# Antibody Fv design against Pseudomonas thioredoxin

Target, thioredoxin from an unclassified Pseudomonas: MPLIPVHGLSDLRELLESTRRQHPSLLLVGSQQWPPCVELQPKIALLATVLPEIRFYAFNVDDYEEDFLHIPLMELFSARQIKYLPSQVLLPCNGEARVISTANVQEIEQELADMH

Starting Fv, numbered sequentially along each chain: VH: DVQLQESGPSLVKPSQTLSLTCSVTGDSIEFNPWSWIRKFPGNRLEYMGYVQDEEHLFYNPSLKSRISITRDTSKNQYYLDLNSVTTEDTATYYCANAHLKYWGQGTLVTVSA VL: DIVLTQSPATLSVTPGNSVSLSCRASQSISNHLHWYQQKSHESPRLLIKFASTLLSGIPSRFSGSGSGTDFTLSINSVETEDFGMYFCQQGLKLPRTFGGGTKLEIK

Modelled complex:
């Protein structure tokens, strides 16, 4: 199952700010130009195939590379504590988004198992 | 517009520590990794590593434990320390962003007695 | 580390002619191969990302191709401003690594 791409800041903001969701979800924030992100992505894609109850989203910061400093994006990231690439945002069915920042797929899998 | 500028000594004696500063304008260094690269005589480029913070960093194993990359977000600067240098560390040193699109102008550091 | 081997080391060309530069990786890097130009006294300039995607502001006479282990940078109708060094760089695994370069010089 491919990761569902998130395009644009409006959709990203809505995803991050909602506190009630139909499915537990994970948002992967990364770049195709950053090796830790590139190494992690196929592992997350595999994880998505074995956890069909979870919605997997991807947001690629490369879409904003033309303005290296994209102020609205950086403000949203700061407000949500998205400080590192790659980052994973846990989106429970009920509750606030929670950020983890790791390249270790086993840690991500454990966090997903603990999410309700 | 992102700009990076290296600064530091141009001459370092063997066994000393090479210390360089990268000053960044047009972007905050708080949220992205920032890299050091060097180019040896003969046009060989080597990726030295990056820093984002003390828990999110990478050092090229070729530099063993001689390298340290640190940052000061209040000054929007990050730093390279390379210990126990030899003449083989003579190179032009570049700072660059995470994706290696924006580079500093480079600073030649010569290691000589 | 992933080794990138560039060939030829030096390529002499008369302006107006076309050239191709080769980069070969020691293991598959999919499309994570990027091309740089470096002129004398300048910093490296990113030309092409992901094997074939031309950066904004780079002339259309530059193109890239390849995937896996074999990659090519092509310059159609070389202009005098194109002379200098060309490097490939892989962005799949740390450490990032560079090829040894191809010097493009006037014939």
């Amino acid at each position: 199952m491919p990761l569902i791409p998130v395009h644009g800041l409006s959709d990203l903001r809505e995803l991050l700010e909602s506190t009630r969701r139909q499915h537990p979800s994970l948002l992967l924030v990364g770049s195709q130009q950053w090796p830790p992100c590139v190494e992690l992505q196929p592992k997350i894609a595999l994880l998505a195939t074995v956890l069909p109850e979870i919605r997997f989203y991807a947001f690629n910061v490369d879409d904003y590379e033309e303005d290296f400093l994209h102020i609205p994006l950086m403000e949203l990231f700061s407000a949500r504590q998205i400080k590192y690439l790659p980052s994973q945002v846990l989106l429970p069915c009920n509750g606030e988004a929670r950020v983890i920042s790791t390249a270790n797929v086993q840690e991500i899998e454990q966090e997903l198992a603990d999410m309700h | 517009d992102v700009q990076l500028q290296e600064s530091g000594p141009s001459l370092v004696k063997p066994s000393q520590t090479l210390s360089l500063t990268c000053s960044v304008t047009g972007d905050s260094i708080e949220f992205n990794p920032w890299s050091w690269i060097r180019k040896f005589p003969g046009n060989r480029l080597e990726y030295m590593g990056y820093v984002q913070d003390e828990e999110h960093l990478f050092y090229n194993p070729s530099l063993k434990s001689r390298i340290s990359i640190t940052r000061d977000t209040s000054k929007n600067q990050y730093y390279l320390d390379l210990n126990s240098v030899t003449t083989e560390d003579t190179a032009t040193y570049y700072c660059a962003n995470a994706h290696l699109k924006y580079w500093g102008q480079g600073t030649l550091v010569t290691v000589s007695a | 580390d992933i080794v990138l081997t560039q060939s030829p080391a030096t390529l002499s060309v008369t302006p107006g002619n076309s050239v191709s530069l080769s980069c070969r990786a020691s293991q598959s890097i999919s499309n994570h191969l990027h091309w740089y130009q470096q002129k004398s006294h300048e910093s490296p300039r990113l030309l092409i990302k992901f094997a074939s995607t031309l950066l904004s502001g780079i002339p259309s006479r530059f193109s890239g191709s390849g995937s896996g282990t074999d990659f090519t940078l092509s310059i159609n109708s070389v202009e005098t401003e194109d002379f200098g060094m060309y490097f490939c760089q892989q962005g799949l695994k740390l450490p990032r690594t560079f090829g040894g370069g191809t010097k493009l010089e006037i014939k």

Nothing here is measured in a lab: the structures are computed, and each effect is judged by a prediction model's score for the interface.

## 1. VH A98Y

Problem: How does the mutation A98Y, in VH CDR3, affect the starting design?

Solution: Predicted binding is much stronger. The starting design has no reliable docked position, whereas VH Tyr98 settles against target Ser31, Trp34 and Leu85. Its broad ring probably anchors the Fv among these loop residues in a way alanine's methyl group cannot. This candidate becomes the parent sequence.

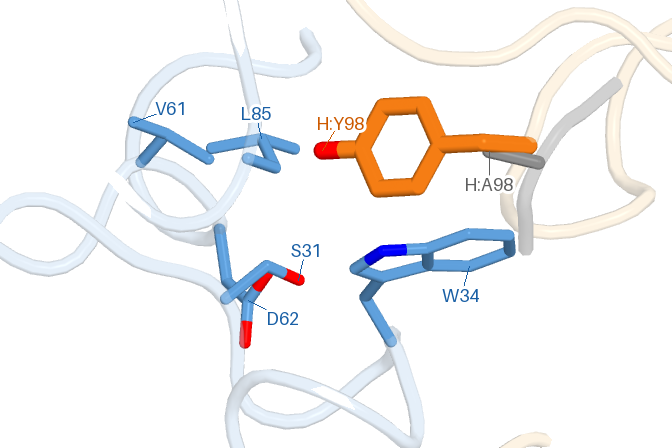
VH A98Y near target Ser31, Trp34 and Leu85, with the old side chain gray, the new one orange and target residues blue. Only one of the repeated predictions is pictured each time, with dashes for its possible hydrogen bonds; only those that persist from model to model count as bonds in the text.

## 2. VH Y98M

Problem: What happens when VH position 98 takes methionine, through Y98M?

Solution: The candidate is far inferior by the score. Methionine touches the same three target residues, but VH Glu30 loses its packing against target Lys83. A flexible chain probably fills this site less well than a flat, rigid ring. Tyrosine stays.

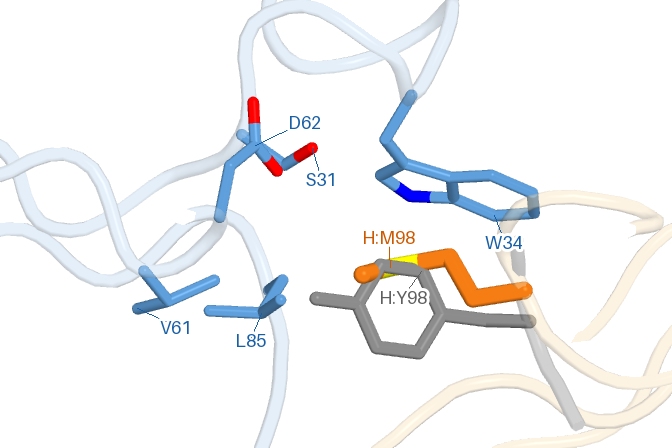
VH Y98M with target Ser31, Trp34 and Leu85.

## 3. VH Y98D

Problem: How does aspartate fare at the same position, in VH Y98D?

Solution: It is predicted to be severely damaging. The model can no longer place the Fv with confidence. A short, charged side chain is probably a poor partner for nonpolar target Trp34 and Leu85, and the parent sequence stands.

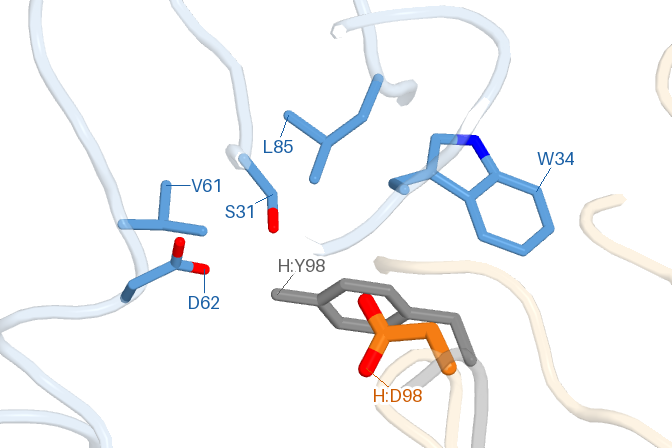
VH Y98D with target Ser31, Trp34 and Leu85.

## 4. VH Y50F and VL F50Y

Problem: What follows from combining Y50F in VH CDR2 with F50Y in VL CDR2?

Solution: The pair is predicted to weaken binding greatly. VH Phe50 still rests on target Trp34. VL Tyr50 keeps the packing against target Gln32 and Gln33 and adds hydrogen bonds to their backbone. Elsewhere, VH CDR1 loses contacts with target Ser78 and Lys83. This candidate alone cannot show which mutation is responsible, and neither is kept.

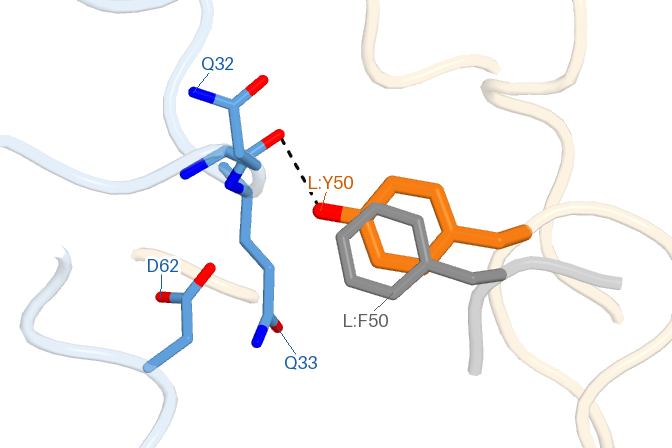
VL F50Y with target Gln32, Gln33 and Asp62.

## 5. VH Y50F

Problem: What does VH Y50F do by itself?

Solution: Predicted binding is much weaker, so this mutation could account for the previous result without VL F50Y. Both rings pack against target Trp34, and the scattered contact changes elsewhere offer no clear explanation. The hydroxyl may help position the ring or neighboring loops. VH Tyr50 remains.

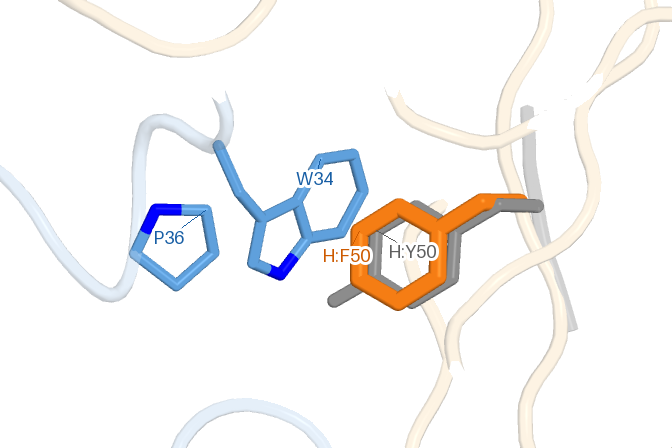
VH Y50F with target Trp34 and Pro36.

## 6. VL F50T

Problem: What is the effect of threonine in VL CDR2, through F50T?

Solution: The mutation is predicted to diminish binding. VL Phe50 lies against target Gln32 and Gln33, while threonine makes no lasting contact and is probably too short to reach them. Neighboring VL Lys49 also loses its salt bridge to target Glu65. The parent sequence is unchanged.

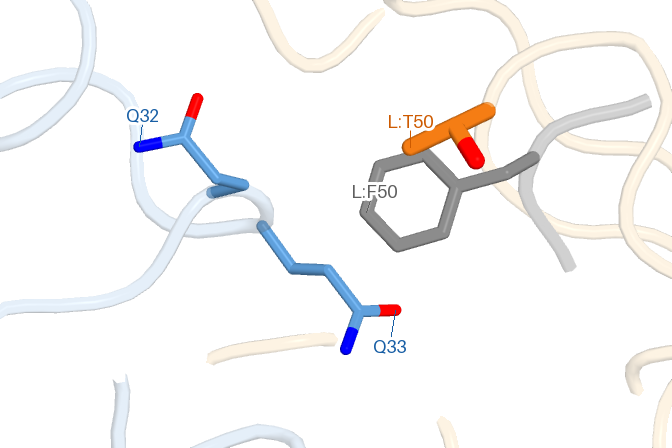
VL F50T with target Gln32 and Gln33.

## 7. VH H99T and VL R96Y

Problem: How do H99T and R96Y, in the CDR3 loops of VH and VL respectively, perform together?

Solution: The candidate is superior by the score. VH Thr99 packs against target Gln33, as histidine does, and adds a hydrogen bond to target Glu65. VL Tyr96 preserves arginine's hydrogen bond to the target Gln33 backbone and its contact with Trp34, and also reaches Pro35. VL Leu94 gains contact with target Trp34, although VH CDR1 gives up contacts with target Lys83 and Leu85.

An aromatic ring plausibly suits the tryptophan and proline surface better than a charged group, but the two mutations cannot be credited separately. Both enter the parent sequence.

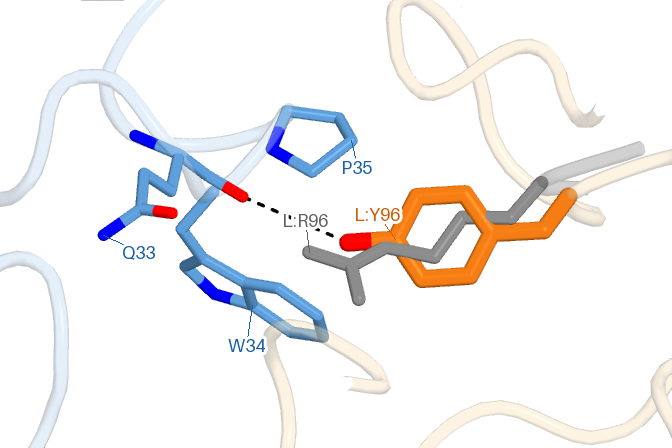
VL R96Y with target Gln33, Trp34 and Pro35.

## 8. VH H56R

Problem: What does H56R, in VH CDR2, do to the new parent sequence?

Solution: It is predicted to boost binding. Arginine keeps histidine's packing against target Tyr84 and adds a hydrogen bond to the target Ser101 backbone, probably thanks to its longer reach. VH Glu30 and Asn32 also recover their contacts with target Lys83 and Leu85. The mutation is carried forward.

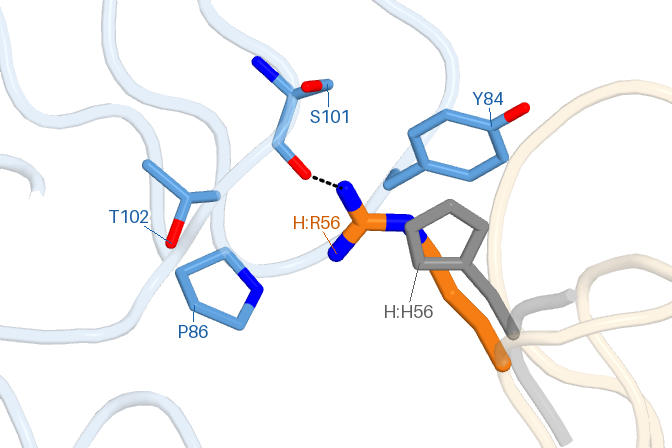
VH H56R with target Tyr84, Ser101 and Thr102.

## 9. VH K101L

Problem: How does the design respond to K101L in VH CDR3?

Solution: The mutation is predicted to be tolerated, with little change either way. Lysine's salt bridge to target Glu65 gives way to leucine packing against Glu65 and Glu66. VH Asn97 and Thr99 hydrogen-bond to target Glu65 in this model, which may compensate. With no clear gain, the parent sequence keeps lysine.

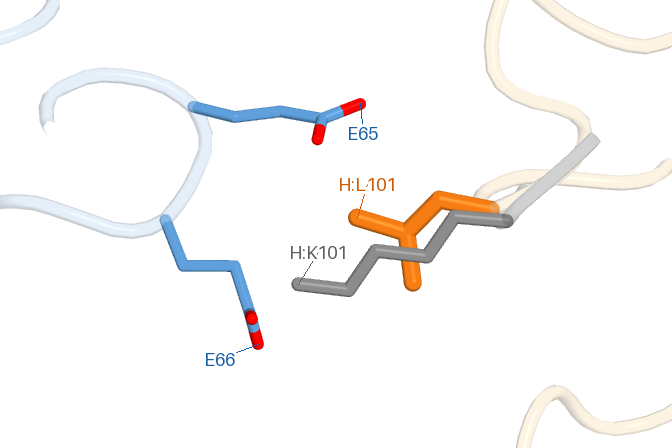
VH K101L with target Glu65 and Glu66.

## 10. VH P33G

Problem: What results from P33G in VH CDR1?

Solution: Predicted binding is weaker. VH Pro33 sits against target Trp34 and Leu85, and glycine holds neither contact. VH Asp53 also loses its hydrogen bond to target Tyr84. Proline's compact ring probably supplies both a close fit and a constraint on the loop, so it is retained.

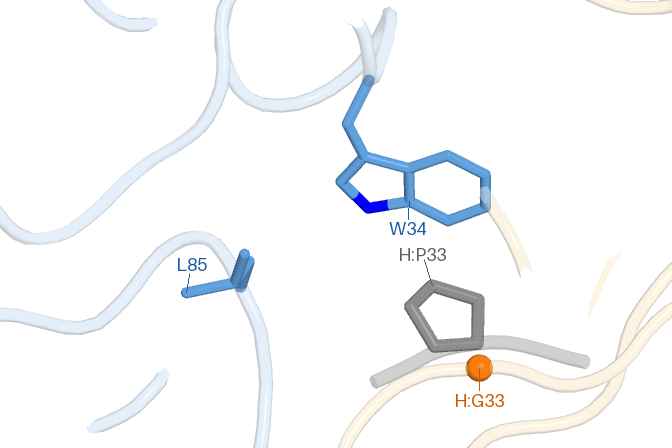
VH P33G with target Trp34 and Leu85.

## 11. VH F31I and N32K

Problem: How does a candidate carrying F31I and N32K in VH CDR1 compare with the parent sequence?

Solution: It is inferior by the score. VH Phe31 lies against target Met74, Phe77 and Ser78 in a helix, and Ile82 and Lys83 in a loop. Isoleucine loses target Ser78 and Ile82 while picking up Tyr84. VH Lys32 lacks asparagine's backbone hydrogen bond with target Lys83 and only grazes Leu85, and the salt bridge from VH Glu30 to target Lys83 disappears.

Poorer filling at VH position 31, or a positive charge near the target lysine, could each contribute. Neither mutation is adopted.

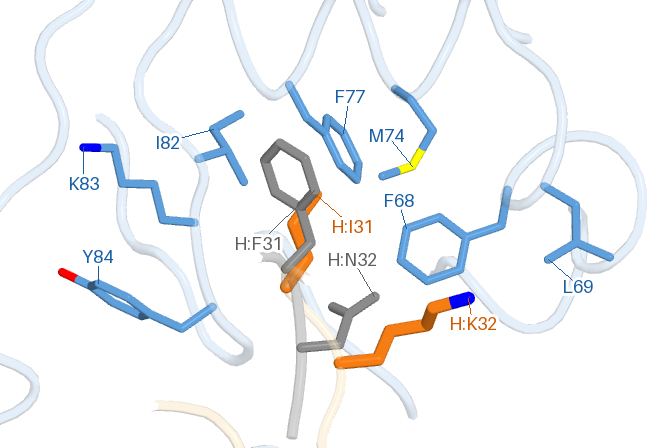
VH F31I and N32K with target Met74, Phe77, Ile82, Lys83 and Tyr84.

## 12. VH F31L and N32T

Problem: What about F31L and N32T at those same VH positions?

Solution: This pair is predicted to be damaging. Leucine keeps most of phenylalanine's partners, trading target Ser78 for Tyr84. Threonine packs against target Leu85, but the backbone hydrogen bond with target Lys83 is again missing. Both pairs lose that bond and the aromatic ring, so either loss may matter. The parent sequence stands.

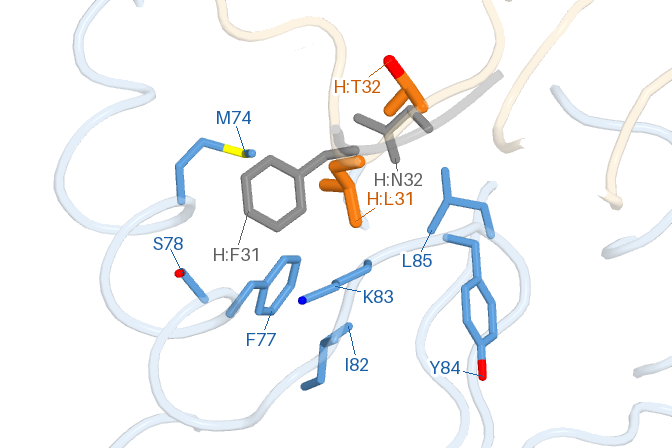
VH F31L and N32T with target Met74, Phe77, Ser78, Lys83 and Leu85.

## 13. VH Y98A

Problem: With the other adopted mutations in place, what does restoring alanine through VH Y98A do?

Solution: It is predicted to diminish binding sharply. Alanine touches target Trp34 but not Ser31 or Leu85, and the Fv shifts, forming new contacts with target Asp67 and Phe68. The tyrosine ring still appears to hold the pose, and it stays.

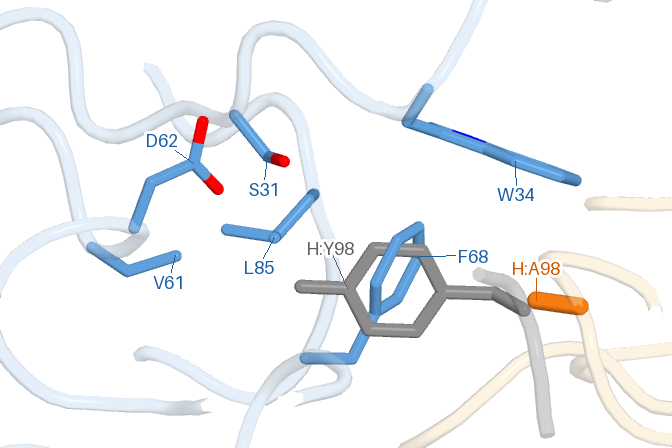
VH Y98A with target Ser31, Trp34, Phe68 and Leu85.

## 14. VH Q52F

Problem: What is the outcome of Q52F in VH CDR2?

Solution: The candidate is far inferior by the score. Glutamine packs against target Tyr84 and hydrogen-bonds to the Leu85 backbone. Phenylalanine touches both residues but cannot form that bond. VH Phe31 also loses target Phe77 and Ile82, and VH Asn32 its bond with target Lys83, suggesting that the ring disturbs the adjacent loop. Glutamine is kept.

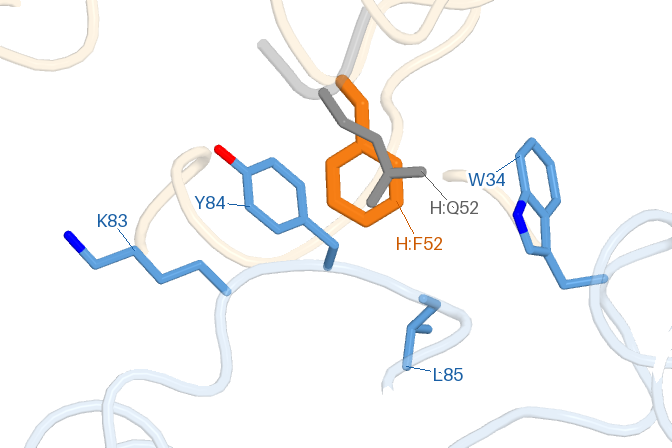
VH Q52F with target Lys83, Tyr84 and Leu85.

## 15. VH P33L

Problem: How does leucine fare in VH CDR1, through P33L?

Solution: Predicted binding is much weaker. Leucine still meets target Trp34 and Leu85, but VH Asn32 loses its contacts with target Lys83 and Leu85, and VH Phe31 leaves target Ser78. Taken with glycine, this suggests that proline's shape and rigidity matter beyond nonpolar contact alone. The parent sequence is unchanged.

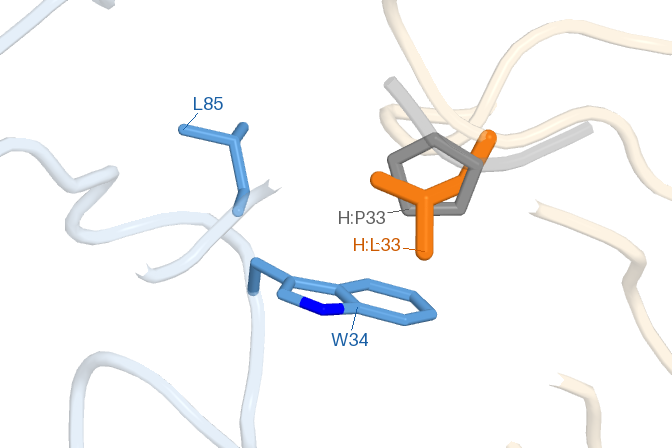
VH P33L with target Trp34 and Leu85.

## The resulting design

Candidate 8 is the best overall, carrying VH H56R, A98Y and H99T with VL R96Y. It is far superior to the start by the score, and its interface is predicted with confidence.

Final sequence: VH: DVQLQESGPSLVKPSQTLSLTCSVTGDSIEFNPWSWIRKFPGNRLEYMGYVQDEERLFYNPSLKSRISITRDTSKNQYYLDLNSVTTEDTATYYCANYTLKYWGQGTLVTVSA VL: DIVLTQSPATLSVTPGNSVSLSCRASQSISNHLHWYQQKSHESPRLLIKFASTLLSGIPSRFSGSGSGTDFTLSINSVETEDFGMYFCQQGLKLPYTFGGGTKLEIK

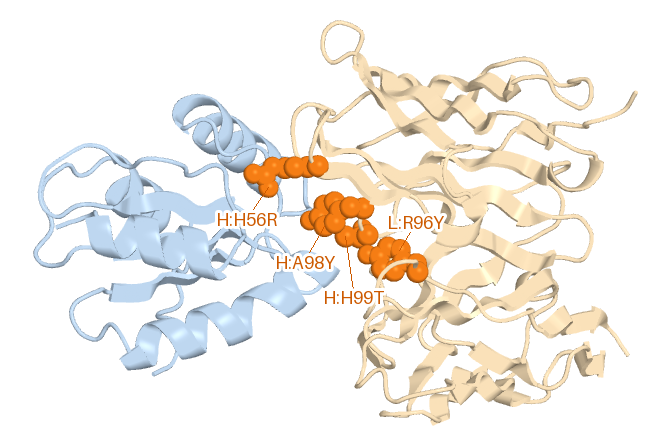
The whole final complex, with the target pale blue, the binder pale orange and side chains that differ from the start as orange spheres.

## What this target wants from a binder

The predictions favor rings around target Trp34 and Leu85. VH Tyr98 is the clearest requirement, supported by VH Pro33 and by VH Tyr50 with its hydroxyl. VL Phe50 covers target Gln32 and Gln33, while VL Tyr96, adopted together with VH Thr99, lies against target Trp34 and Pro35.

Along the target loop from Lys83 to Leu85 and at Ser101, they favor hydrogen bonds to the backbone, made by the main chain of VH Asn32 and the side chains of VH Gln52 and Arg56. VH Phe31 fills the nearby patch at target Met74 and Phe77, though it is only ever changed together with VH Asn32. VH position 101 accepts either lysine or leucine.

The predictions disfavor small, flexible or acidic side chains at VH 98, glycine or leucine at VH 33, phenylalanine at VH 50 or 52, and threonine at VL 50. Touching the same target residues is not enough to preserve predicted binding: shape and hydrogen bonding appear to count as well.